The target, an HTH marR-type domain-containing protein from Streptomycetaceae: MKDPGERVGYLIWQLSQAYVQRLDQALRPLKLTQAQFSALVRLSRDGALSSAELARRCGITAQSMGTALRGLVERGLVERRAHPTHGKIVEMSVTAAGVELALRAEAAVEPCEQEALEPFQPHEQEQVRAYLRRMLGALNPQALGPADEQTHDGHE

The starting design, a 94-residue minibinder: MRELAEELLAYFERARAAHGEYVRAIELDESDDRRLRRGSRVVWAERRPELARVLGRSEAELRREADAAIDAGEVLRSFDAMIDQLTARLERTA

Here is the predicted structure of the unmutated complex.
């Protein structure tokens, strides 16, 4: 029987629990759940998306995403838009207020990111990100966006 | 017209503050430039018709200028320039 500290799965689970607590604390003053934060960030980065596509990219159920989006729409942070040429397709898009809150939320959670990376030198921090992205690519590639670290020129 | 100009000034001041706070917090992570640019286009687009009326400029001209500044990586500077224009407009009508 393996020691728990030697299991990647146990380490991921423990890291997830610890990070989630810090993330929740950072988001509480903004009245955002993690699902709502993820949705705002994705919409701000990727543009308008269907609820189903957003759920897939955020790694949560369609029902949980629907609940998160309802709250965001009620607050005027996200809006529903019918597709201009396919009226049955409903897309979610971020409003200017949603952009502003997403930016403030990103600023508020940055200390959580820095705390997690604090034990590492800058070159080690890049390695940690690379390894985590590889593991995520194996387990849930839909959660990965374009290779953001490779987009240095030709910003949108 | 004065009330609308004041609303637009506050709007761009809020956008400038949120974008500035974000840039300060994560300035060394170029992966976030895409979000900054896309988000700023939303900010400009949402009030473009009102901005055109207040400034007496065409929406097409305003869109072109905003997009050029965003593509050049001058998002914060573009907000500052609009804040200056709106401030100057309000001073002329005071």

The site lay mainly along the target helix running through A96, V99, E100, L103, E106, A107 and E110, with a neighbouring patch from S44 to G47. The binder covered it with its first two helices and the loop between them. All structures and binding outcomes here were computed, and none was tested by experiment.

The first mutant was A18F+I26T+R38G. In the binder, A18 had rested on the target's E100 and L103, I26 on its E110, and R38 along its S44 to G47, hydrogen-bonding to the R45 backbone. It performed about like the start in silico and was set aside. F18 additionally reached the target's V99, as did the binder's V43, T26 kept the old contact, and G38 only grazed the target's S44. New packing may have offset the lost arginine.

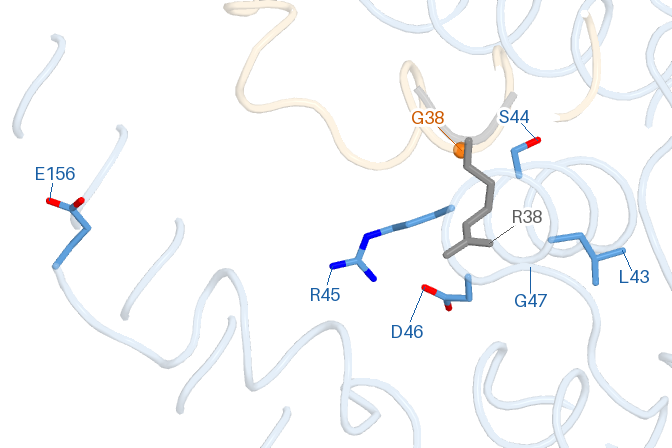
R38G beside the target's S44 to G47, with the old side chain gray, the new one orange and target residues blue. Each close-up shows one of several predicted models, with close polar atoms joined by dashes; the text counts only contacts that most of the models share.

E21D shortened a helix 1 side chain that had leaned on the target's A107. It was expected to help, and the mutant became the working design. D21 kept the charge but hardly reached A107, so the contacts did not explain the gain.

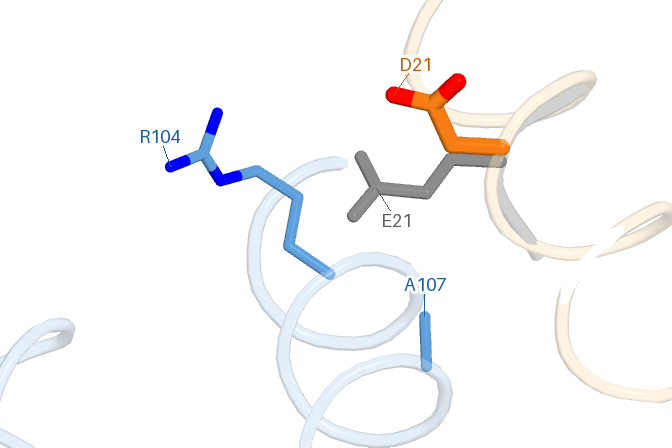
E21D with the target's R104 and A107.

H19W+R38K altered a helix 1 histidine lying against the target's L103 and the helix 2 arginine bonded to the target's R45 backbone. The mutant was expected to be a much weaker binder, and no reliable complex emerged. Tryptophan may have been too bulky, or lysine a poor substitute for arginine's broad hydrogen-bonding group.

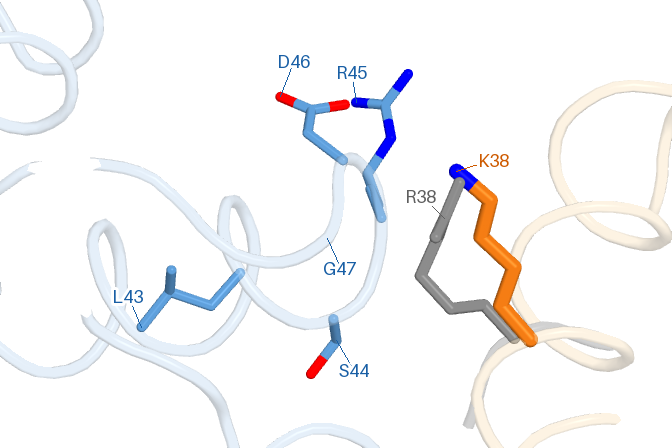
R38K, laid onto the working design's pose, near the target's S44 to G47.

In Y22Q+V43E+E46S, the binder's Y22 had covered the target's L103 and E106, its V43 had brushed the target's A96, and its E46 had hydrogen-bonded to that alanine's backbone. The mutant underperformed badly in silico, with no dependable placement. Losing the ring, adding a charge near nonpolar surface or shortening the hydrogen-bonding side chain could each have been responsible.

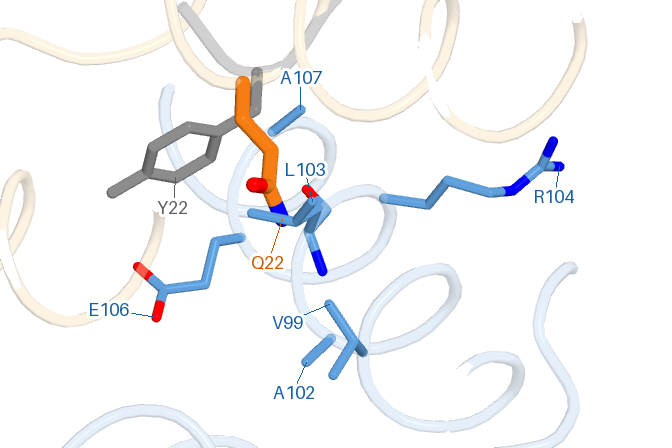
Y22Q, laid onto the working design's pose, with the target's L103, E106 and A107.

H19V+E46Y replaced the binder's contact with the target's L103 and its hydrogen bond partner for the target's A96. The pair was expected to hurt greatly, and the binding mode became uncertain. Valine is short and less suited to helices, while tyrosine cannot mimic a carboxylate, so either was a plausible cause.

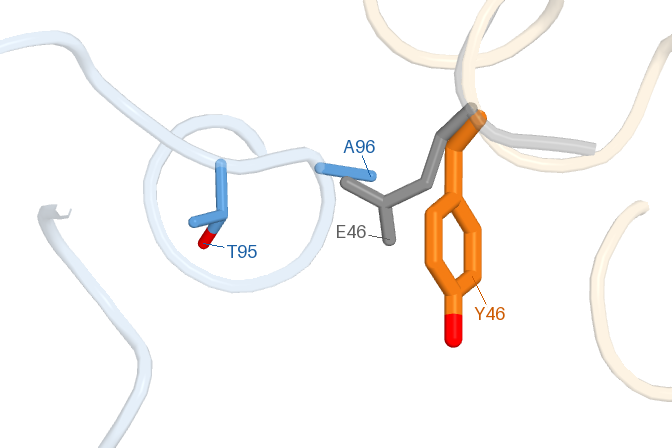
E46Y, laid onto the working design's pose, beside the target's T95 and A96.

Next came H19D+I26Y+R35H. The binder's H19 and I26 had touched the target's L103 and E110, respectively. Its R35 had formed a salt bridge with the target's E106 while sitting close to the like charge of the target's R45. This mutant was expected to be a far weaker binder and could not be placed with confidence. A carboxylate against leucine seemed unfavourable, though the other mutations could have contributed.

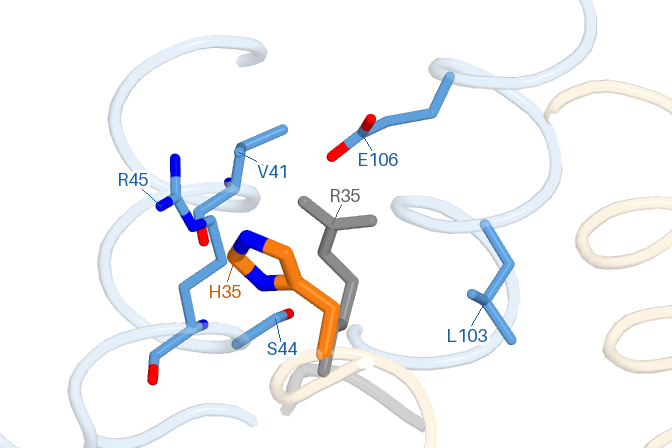
R35H, laid onto the working design's pose, with the target's R45, L103 and E106.

A18Y+G39V+E46V changed an alanine resting on the target's E100, a glycine just reaching the target's V99, and the glutamate bonded to the target's A96. The mutant underperformed by a wide margin in silico, leaving no trustworthy contacts. Valine at binder position 46 could not make the side-chain hydrogen bond, and the two enlargements may have crowded the interface.

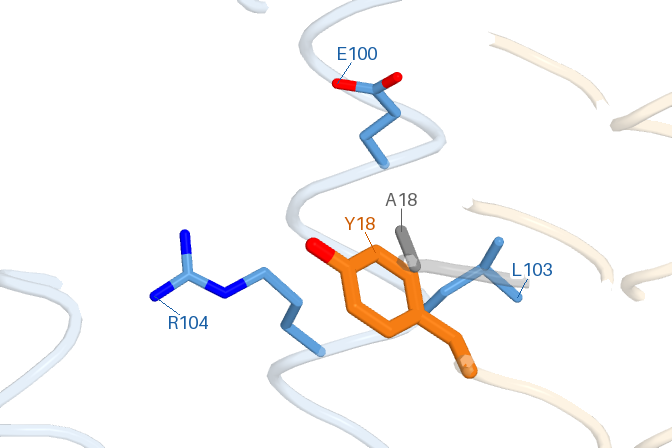
A18Y with the target's E100, L103 and R104.

R35Y exchanged the helix 2 arginine that paired with the target's E106 and lay against the target's R45. It was expected to make little difference and was not adopted. Y35 spread over the target's S44, R45, L103 and E106. Broader packing and relief from charge repulsion apparently balanced the missing salt bridge.

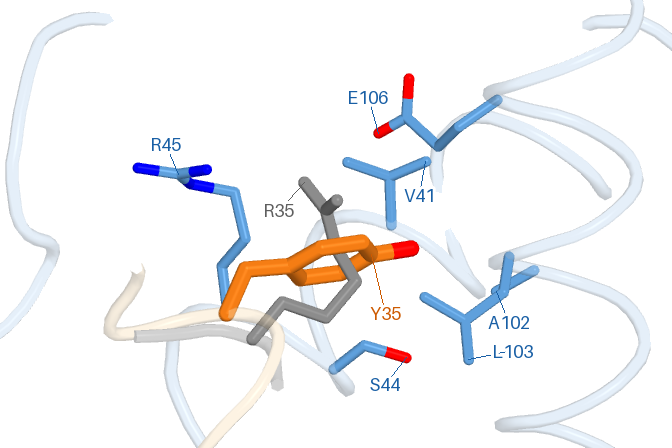
R35Y among the target's S44, R45, L103 and E106.

R14M removed a positive charge from helix 1, where the arginine had only skimmed the target's E100. It was expected to hurt severely, and the model found no convincing complex. So light a contact did not account for this, although longer-range attraction to that glutamate may have mattered.

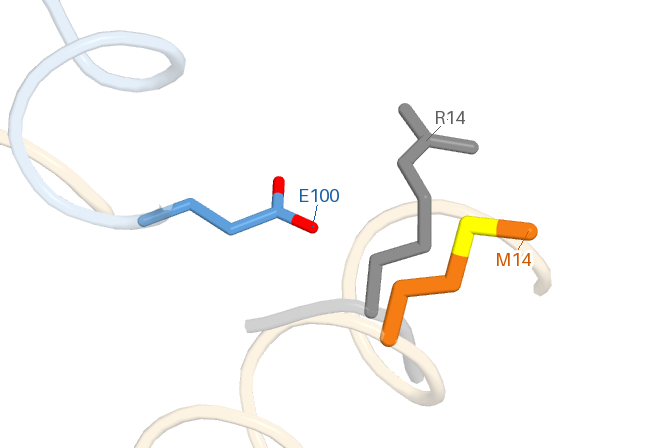
R14M, laid onto the working design's pose, near the target's E100.

V42Y enlarged a helix 2 residue nestled against the target's T95, A96 and V99. The mutant was expected to be a much weaker binder, and its position on the target was unresolved. A space that suited valine probably had no room for a tyrosine ring.

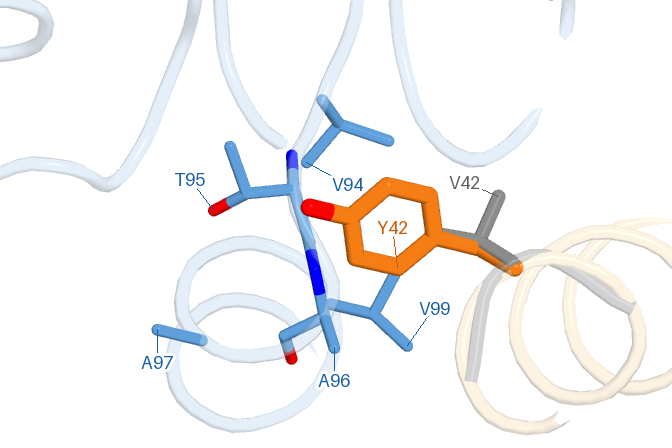
V42Y, laid onto the working design's pose, with the target's T95, A96 and V99.

I26H+R35Y changed the loop isoleucine on the target's E110 along with the arginine between the target's R45 and E106. The mutant underperformed in silico. H26 touched the target's E106 instead of E110, while Y35 made its earlier contacts plus the target's V41, and the binder's R38 reached the target's S44. Since R35Y alone had been neutral, the histidine was the likely liability, perhaps through losing the E110 contact.

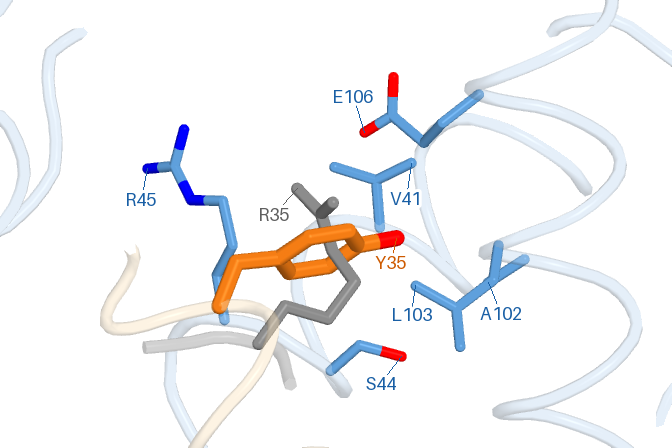
R35Y with the target's V41, S44, R45, L103 and E106.

R38P+E46R replaced two helix 2 residues that hydrogen-bonded to the target's backbone, at R45 and A96 respectively. The pair was expected to hurt heavily and gave no credible arrangement. Proline could have disrupted the helix, and arginine reversed the charge at binder position 46.

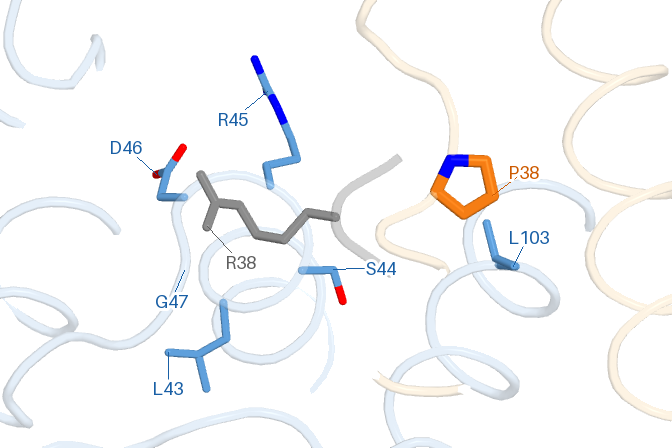
R38P, laid onto the working design's pose, beside the target's S44 to G47.

E27P+R35Y combined a mutation of a loop glutamate, which had no consistent target contact, with replacement of the arginine salt-bridged to the target's E106. The mutant outperformed the working design in silico and took its place, retaining E21D. P27 lightly touched the target's E110 and Q114. Y35 packed as it had alone but now hydrogen-bonded to the target's E106, and the binder's D32 gained a salt bridge with the target's R45. Given the neutral result for R35Y alone, proline probably made the difference, perhaps by stiffening the loop or removing a negative charge near the target's E110.

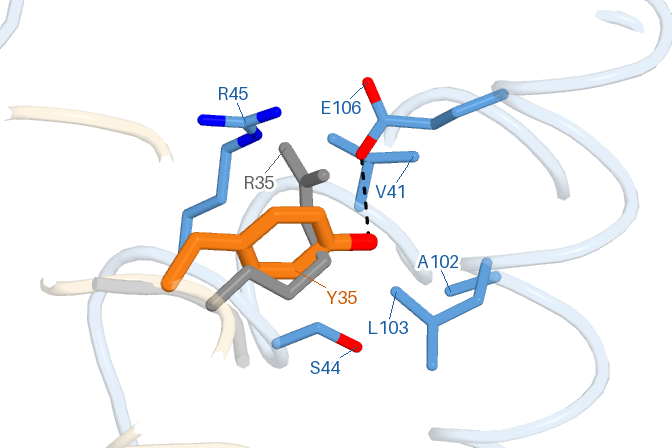
R35Y surrounded by the target's S44, R45, L103 and E106.

D21N+R38I+E46D altered the binder's faint contact with the target's A107 and both its hydrogen bonds to the target's R45 and A96 backbone. The mutant was expected to be a far weaker binder, with no well-defined complex. Isoleucine lacked a side-chain donor, and aspartate may have been too short to stand in for glutamate, but the effects could not be separated.

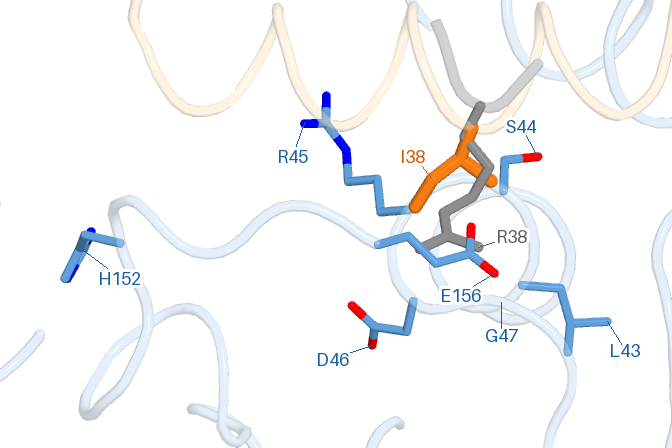
R38I with the target's S44, R45, D46 and G47.

In R14W+E46L, the arginine being replaced had by now formed a salt bridge with the target's E100, and the glutamate still bonded to the target's A96. The mutant underperformed sharply in silico, and its docking was unreliable. Neither hydrophobic replacement could supply the original interaction, and the result echoed that of R14M.

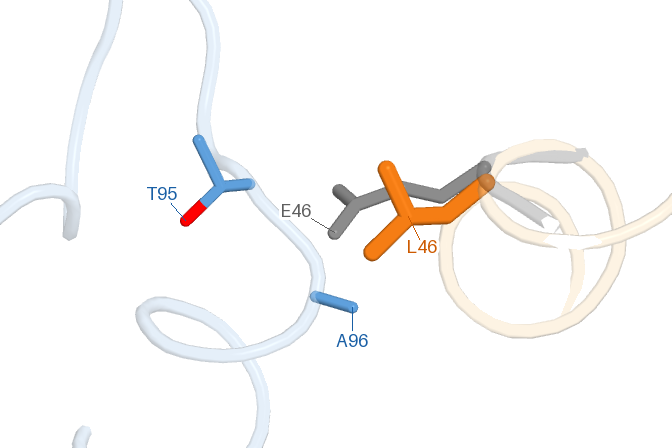
E46L, laid onto the working design's pose, beside the target's T95 and A96.

H19F+D21E+G39A changed the histidine on the target's L103 and two residues that scarcely met the target, the aspartate at its A107 and the glycine at its V99. The mutant was expected to be a stronger binder and became the working design. F19 spanned the target's V99 and L103, A39 settled on the same valine, and the restored E21 lay against the target's R104. The binder's A15 gained contact with the target's E100, while its R38 left the target's G47. Fuller nonpolar coverage and a helix steadied by alanine were plausible reasons, though no mutation was tested separately.

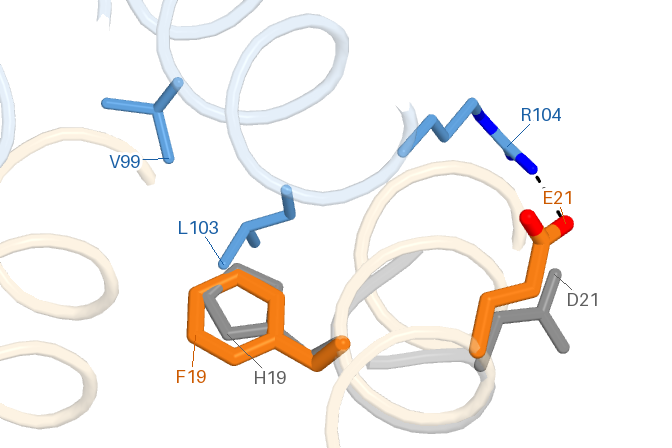
H19F and D21E with the target's V99, L103 and R104.

That mutant was the best overall. It carried H19F+E27P+R35Y+G39A relative to the start, had a confidently modelled interface, and was expected to be a much stronger binder than the starting design.

The final sequence: MRELAEELLAYFERARAAFGEYVRAIPLDESDDRYLRRASRVVWAERRPELARVLGRSEAELRREADAAIDAGEVLRSFDAMIDQLTARLERTA

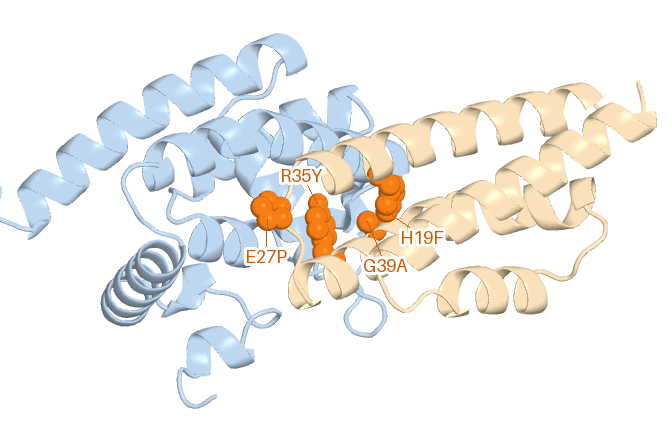
The final complex, with the target pale blue, the binder pale orange and side chains that differ from the start as orange spheres.

The predictions favoured a closely fitted nonpolar core over the target's V99 and L103, with aromatic rings at binder positions 19, 22 and 35 and small side chains at 39 and 42. Tyrosine at 42 was strongly disfavoured. Tryptophan, valine and aspartate at 19 appeared only in poorly performing combinations.

Around that core, the preferred design met the target's R45 with D32, R38 and a hydrogen bond from Y22, and the target's E106 with Y35. Its loop offered I26 and P27 near the target's E110, where histidine at 26 was best avoided. The predictions also favoured keeping the binder's R14, despite its intermittent contact with the target's E100, and its E46 at the target's A96 backbone. Every mutant lacking E46 fared far worse in silico, although each carried other mutations too. Binder position 38 looked more negotiable, since glycine was tolerated in one combination, and both acidic side chains at 21 appeared in improved designs.